# Side-chain swaps in a minibinder against pectinesterase

The target is a pectinesterase from Pentapetalae.

Target sequence: MQNEAPTGVAYTSQNQSVAAFVAADKVAFYHCAFYSTQNTLFDYKGRHYYDNCFIQGSIDFIFGRGRSIFHSCEIFVIADKRVEIHGSITAHNRQSANENSGFVFVKGKVYGIGGAYLGRAKGAYSRVVFAKTYLSKTIVAQGWTNWSYDGSTENLYHAEFKCHGPGSKSEERAPWAKELTEKEAAPFLPIDYIDGEKWLPVLL

Starting binder sequence: MDLTVFLSHVSKDGKEKVVTKVEYEDGIFTTTISKVEDGKLVLLPKDKPKKVSSKEEYRKAIKEALKEGKKIVNSDINSIPVIN

Backbone model:
């Protein structure tokens, strides 16, 4: 697969680490599946909506700098035999406090084989929210990690809101992890977060 | 590109998977349909780009495509995502 300029989406099926590279603005996926071992979905930049999608991976498999909602998606973690430590589902790379980007997972579920973190600190302003998501025992007690990151955690936005299941609400969560109030979660949950009322063809 | 949508549909027996890509740019709506084979997108015979005069015509076309996919899903498969 050739890596086009950041104007499009590419699929790969050839055992490459990236299954899709999403660089265009205003892209939606309905009922799609993304399979790889690591770095499955490179959600690079732009506003994106994933609805009832299946995403499988092992390490940093949803990453990038997009402003993206994953609604009712299934996130399936697989083991990677090359890694002695747990992998991370997300690695969002927001670059400043004023950048309006981040991954928001609404409903759906996270499950799989072995253990995993919900996300890791890719940079100082990483932003990931899991809302009303079922979290299986696959999610480790710490929930979030900053391995291979030596900066401050004060600007990280790693948050959960009304998640459920055995992997949720651990008292051993990373010190910077947030459990949001209803008011704090409200800006992230609706499609308005991605301006979806203006460009999405159908709300499902 | 002003809007891109990907839709996946699965046949009744679960063995055929189709991805529809709908694009809008500069007043032109383009629909391409691919079959999923061994995790790859294989383009089916070319559809002509549809010329529509408004965003409303585009939204209507997308709503109809989603309805057709919904009918297939409701009659033939459970709610499991389908590109493999």
């Amino acid at each position: 697969m050739q890596n086009e300029a950041p104007t499009g989406v590419a699929y790969t099926s050839q055992n490459q680490s990236v299954a899709a590279f999403v660089a265009a603005d205003k892209v939606a996926f309905y009922h799609c599946a993304f399979y790889s071992t690591q770095n499955t979905l490179f959600d690079y930049k732009g506003r994106h909506y994933y609805d009832n999608c299946f995403i499988q991976g092992s390490i940093d498999f949803i990453f990038g700098r997009g402003r993206s909602i994953f609604h009712s998606c299934e996130i399936f973690v697989i083991a990677d035999k090359r890694v002695e430590i747990h992998g991370s589902i997300t690695a969002h790379n927001r670059q400043s406090a004023n950048e309006n980007s981040g991954f928001v997972f609404v409903k759906g579920k996270v499950y799989g084989i072995g253990g995993a973190y919900l996300g890791r600190a890719k940079g100082a302003y990483s932003r990931v929210v899991f809302a009303k998501t079922y979290l299986s025992k696959t999610i480790v007690a710490q929930g979030w990690t900053n391995w291979s990151y030596d900066g401050s955690t004060e600007n990280l936005y790693h948050a959960e809101f009304k998640c459920h299941g055995p992997g949720s609400k651990s008292e051993e969560r990373a010190p910077w992890a947030k459990e949001l109030t209803e008011k704090e979660a409200a800006p992230f949950l609706p499609i308005d977060y991605i301006d979806g009322e203006k460009w999405l063809p159908v709300l499902l | 590109m002003d809007l891109t949508v990907f839709l996946s549909h699965v046949s009744k027996d679960g063995k055929e998977k189709v991805v529809t890509k709908v694009e809008y740019e500069d007043g032109i709506f383009t629909t391409t349909i691919s079959k999923v084979e061994d995790g790859k997108l294989v383009l089916l015979p070319k559809d002509k780009p549809k010329k529509v005069s408004s965003k409303e015509e585009y939204r209507k076309a997308i709503k109809e495509a989603l309805k057709e996919g919904k009918k297939i899903v409701n009659s033939d498969i459970n709610s499991i995502p389908v590109i493999n």

All structures and changes in binding described here come from computational prediction, not from laboratory measurement.

## The binder's first strand and accompanying positions

Round 1 swaps F to L at position 6 of the binder and is predicted to bind worse than the starting design. F6, in the first strand, rests against target V9, V27 and F29, while its backbone hydrogen-bonds to that of target A28 and Y30. With leucine, the binder has no reliable placement on the target, which suggests that hydrophobic character alone is not enough here.

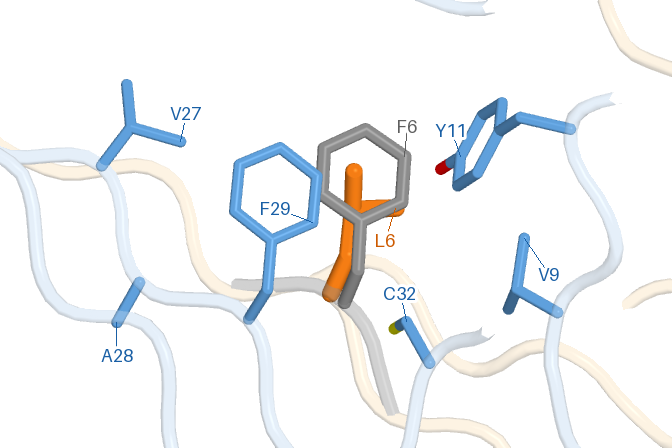
The F to L swap at binder position 6, with the old side chain in gray, the new one in orange and target residues, including V9, V27 and F29, in blue. These views use one predicted model apiece and draw its polar contacts as dashes; some don't hold up in repeat predictions, and the text doesn't count them.

Round 2 combines S to N at position 8 with V to A at position 82, and the calculation disfavors the pair. Binder S8 pairs its backbone with target Y30 and lies against target C32, whereas the loop residue V82 has no stable contact. The variant cannot be placed with confidence. Position 8 is the likelier cause, although the swaps are not tested separately.

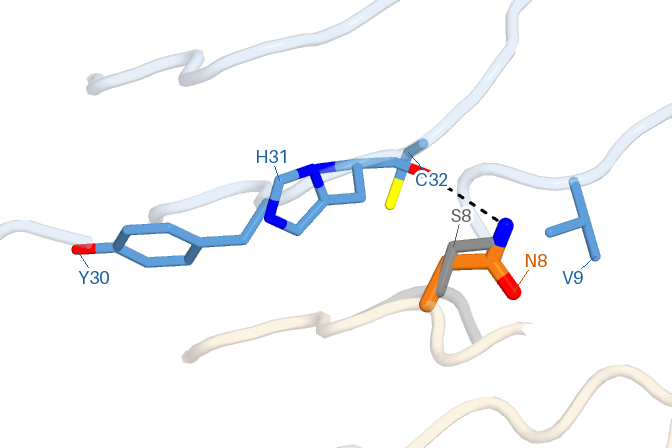
S to N at binder position 8, with target V9, Y30, H31 and C32.

In round 3, F to A at position 6 and I to V at position 83 give worse predicted binding. Both trim side chains that touch the target, F6 at the patch around V27 and I83 at C32. Lost hydrophobic contact is plausible, but no dependable complex emerges to show it.

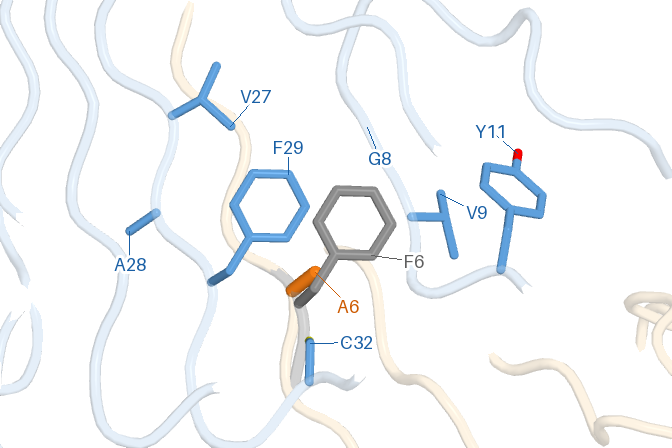
F to A at binder position 6, with target V9, Y11, V27 and F29.

Round 4, T to K at position 4, is disfavored by the calculation. Binder T4 makes backbone hydrogen bonds with target K26 and A28 and leans on V27; with lysine, the binding arrangement becomes uncertain. Lysine lacks the β-branching that suits threonine to a strand, and it brings a positive charge near target K26. Either could contribute.

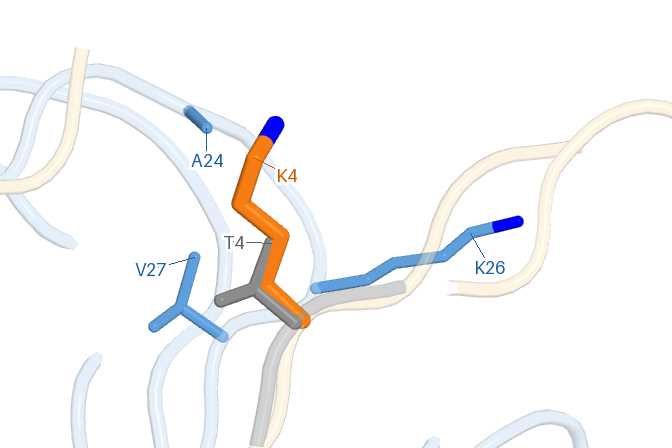
T to K at binder position 4, with target A24, K26 and V27.

Round 5 pairs T to A at position 4 with S to V at position 8 and is predicted to bind worse. The original residues hold the two ends of the backbone pairing, from target K26 to Y30, and the variant finds no convincing position. Alanine may stabilize the strand less well, or valine may crowd target C32.

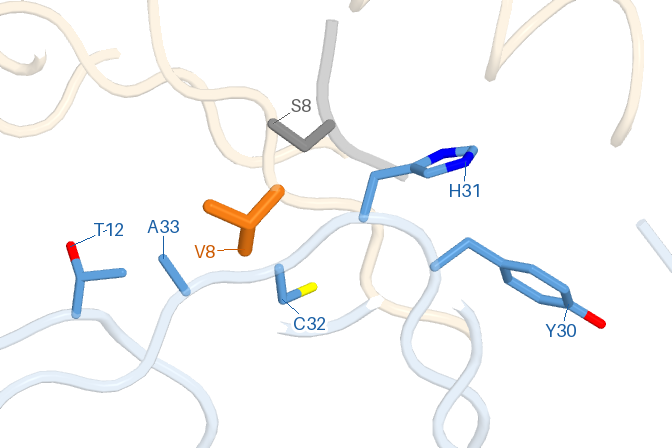
S to V at binder position 8, with target Y30, H31, C32 and A33.

Round 6 makes S to F at position 8 and R to Y at position 59, a combination the calculation disfavors. Binder S8 sits against target C32, while R59, in the helix, only grazes target P201. The new contacts cannot be read reliably. Asparagine, valine and phenylalanine are all larger than serine, so room at position 8 may be limited, but each comes with a second swap.

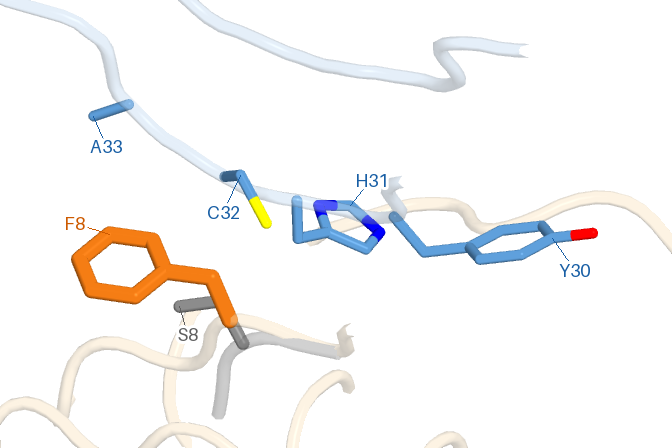
S to F at binder position 8, with target Y30, H31, C32 and A33.

With F to I at position 6 and L to M at position 66, round 7 is predicted to bind worse. The swaps alter the strand's contact with target V9, V27 and F29 and the helix's contact with target L204. Both preserve hydrophobicity, yet the complex is poorly defined, and neither can be singled out.

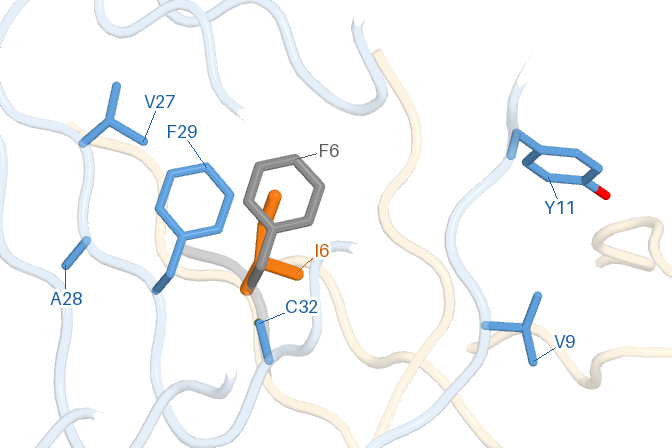
F to I at binder position 6, with target V9, Y11, V27 and F29.

Round 8 introduces F to H at position 6 and K to S at position 63, and predicted binding is worse. Binder K63 has no persistent target contact in the starting design, which points tentatively to position 6. Histidine's polar ring may suit the nonpolar patch at target V9, V27 and F29 poorly, though there is no trustworthy structure to check.

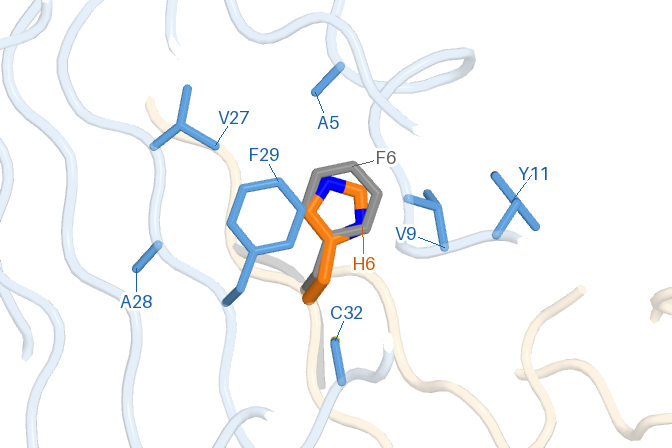
F to H at binder position 6, with target V9, Y11, V27 and F29.

Round 9, F to V at position 6, leaves predicted binding about the same. The binder shifts, and V6 keeps the backbone bonds to target A28 and Y30 and the contacts with V9 and F29, while touching C32 in place of V27. An aromatic ring is therefore apparently not essential, and size alone cannot explain the results at this position. The contacts do not reveal why valine is tolerated when leucine is not. The starting design remains the best design so far.

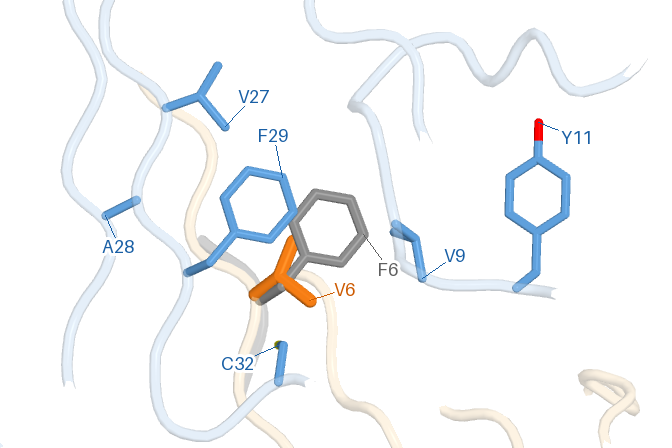
F to V at binder position 6, with target V9, V27, F29 and C32.

## The binder loop near target T12 and S13

Round 10 swaps G to Y at position 39 and is disfavored by the calculation. Binder G39 only brushes target T12 and S13, and the tyrosine variant has no well-defined binding arrangement. Glycine allows backbone angles that other residues resist, so tyrosine may strain the loop or simply be too bulky.

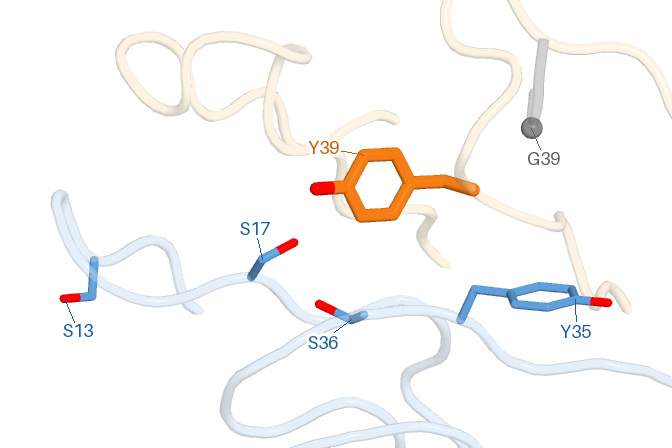
G to Y at binder position 39, with target S13, S17, Y35 and S36.

## Target Y30 and H31 and the binder's periphery

In round 11, L to M at position 7 is predicted to bind better. Binder L7 lies against target Y30; M7 keeps that contact and also reaches H31 as the binder shifts. Its longer, unbranched side chain may adapt more readily to the two rings. This variant becomes the best design so far.

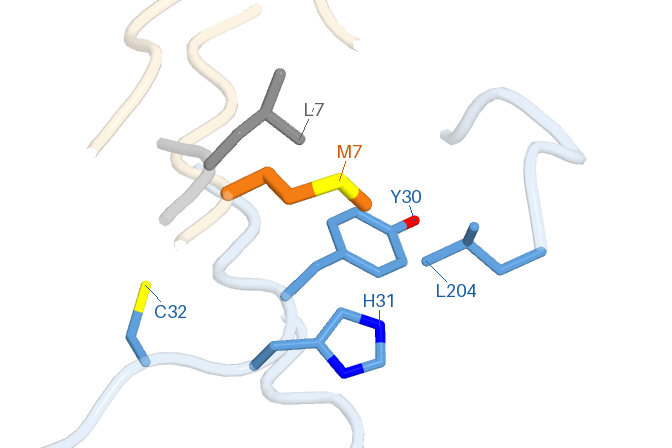
L to M at binder position 7, with target Y30, H31, C32 and L204.

Round 12 adds K to R at position 17 and D to Y at position 47, and the calculation favors the result. Binder K17, in the second strand, has no stable target contact, but R17 hydrogen-bonds to the backbone of target H31 in a shifted complex. Position 47, in a loop, has no lasting contact before or after. Arginine is a good donor to backbone carbonyls, which may explain the gain, although its effect is not isolated. Both swaps are carried forward.

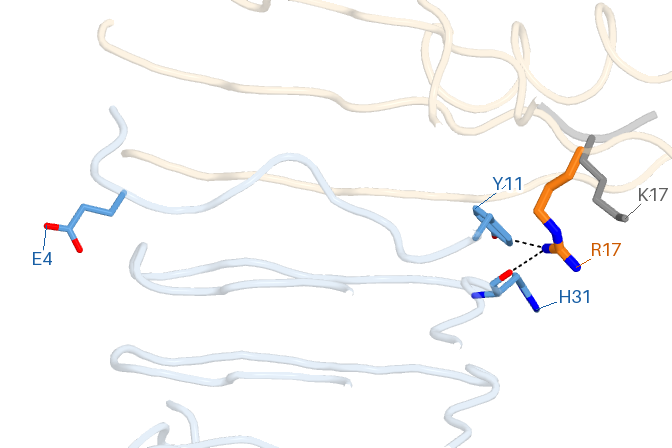
K to R at binder position 17, with target E4, Y11 and H31.

Round 13, P to K at position 45, is predicted to bind better again and is retained. Neither residue at this fourth-strand position engages the target steadily. The binder nevertheless moves, renewing the contact of M7 with target H31 and bringing its Y58 against target P201. The effect appears indirect, perhaps because removing proline frees the strand's backbone.

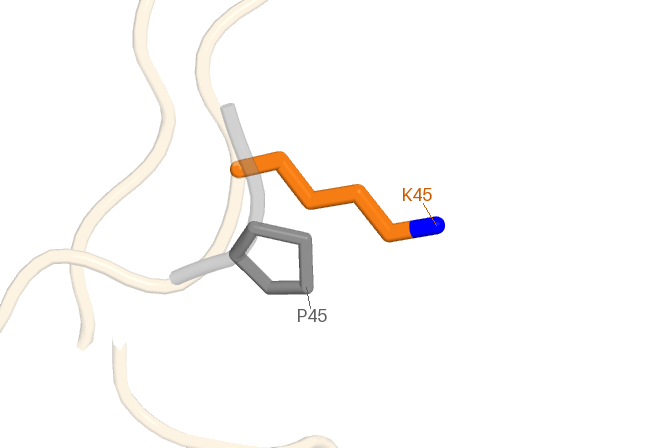
P to K at binder position 45, with no target residue near enough to be drawn.

## The binder helix and the target's C-terminal segment

Round 14 makes R to N at position 17 and Y to L at position 58, and the calculation favors it over the best design so far. By this stage binder R17 has no stable target contact, and N17 makes none either. L58 rests on target P201, as Y58 does before the swap.

The differences lie elsewhere as the binder repositions. Its M1 meets target W199, L3 meets target P201, and K55 hydrogen-bonds to the backbone of target E197. Meanwhile binder V5 and I62 leave P201, and M7 leaves H31. The smaller leucine may let the helix settle differently, but the two swaps cannot be separated. Both are kept.

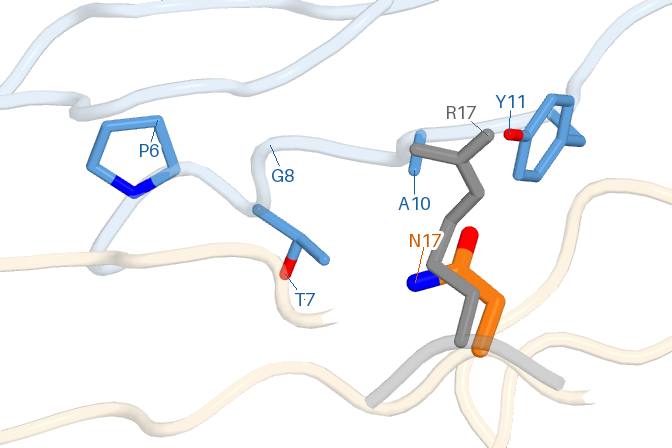
R to N at binder position 17, with target P6, T7, G8, A10 and Y11.

## The surface around target Y11 and V27

Round 15 combines T to I at position 4, V to K at position 10 and L to Q at position 41, and is predicted to bind better. Binder I4 preserves the backbone bonds to target K26 and A28 and the contact with V27. Unlike lysine or alanine, it is β-branched like threonine, and its nonpolar surface may suit V27. Position 10 has no stable contact in either form. Binder L41 no longer touches the target steadily at this stage, whereas Q41, with its polar amide, hydrogen-bonds to the backbone of target Y11.

In the shifted complex, binder F6 gains contact with target V9 and Y11, and binder V19 also meets Y11, while M1 leaves target W199. No single swap can take the credit, and all three are carried forward.

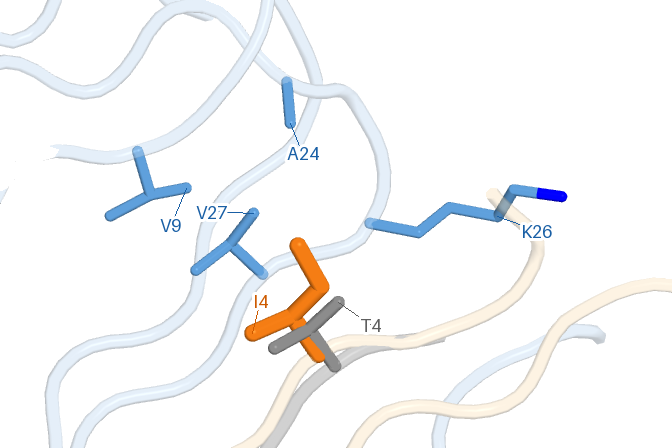
T to I at binder position 4, with target V9, A24, K26 and V27.

Round 16 swaps V to I at position 19, with essentially no change in predicted binding. Either side chain lies against target Y11, and elsewhere binder M7 loses its contact with target L204. The extra carbon brings no evident benefit, so V19 stays.

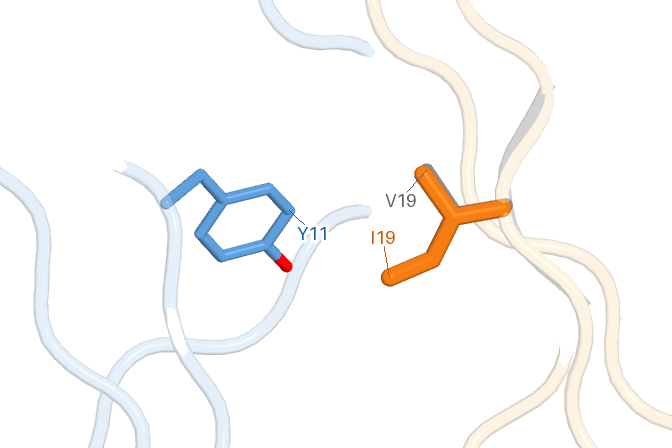
V to I at binder position 19, with target Y11.

## The complete interface

The best design overall is that of round 15, which is predicted to bind far better than the starting design. It differs from the start in carrying I4, M7, K10, N17, Q41, K45, Y47 and L58.

Final binder sequence: MDLIVFMSHKSKDGKENVVTKVEYEDGIFTTTISKVEDGKQVLLKKYKPKKVSSKEELRKAIKEALKEGKKIVNSDINSIPVIN

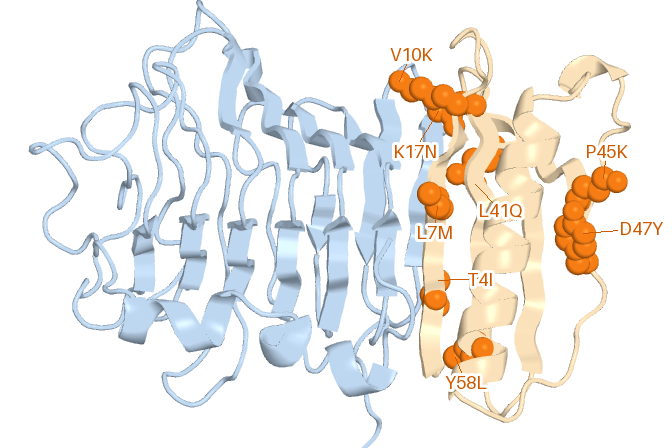
The final complex, with the target in pale blue, the binder in pale orange and side chains that differ from the start as orange spheres.

The predictions favor a binder whose first strand pairs with target K26, A28 and Y30 through the backbone of positions 4, 6 and 8. Position 4 appears to suit an uncharged, β-branched residue against target V27. Phenylalanine at position 6 covers target V9, Y11, V27 and F29, with valine a comparable alternative in the starting design. Methionine is preferred to leucine at position 7, beside target Y30 and L204, and a small serine remains the best-supported choice at position 8. Binder D2 adds a salt bridge to target K26.

Around this strand, the favored design meets the target's C-terminal segment largely through nonpolar side chains: binder L3 on W199 and P201, L58 and I62 on P201, and L66 on L204. Binder R59, I62 and K63 also lie against target V202. Target Y11 takes a hydrophobic contact from binder V19 and a backbone hydrogen bond from Q41. Residues without direct contact can matter too, as lysine is favored over proline at position 45.

The calculations argue against lysine at binder position 4, leucine at position 6 and tyrosine at position 39. They also disfavor alanine at position 4, alanine, isoleucine or histidine at position 6, and larger residues at position 8, with less certainty because these appear only alongside other swaps.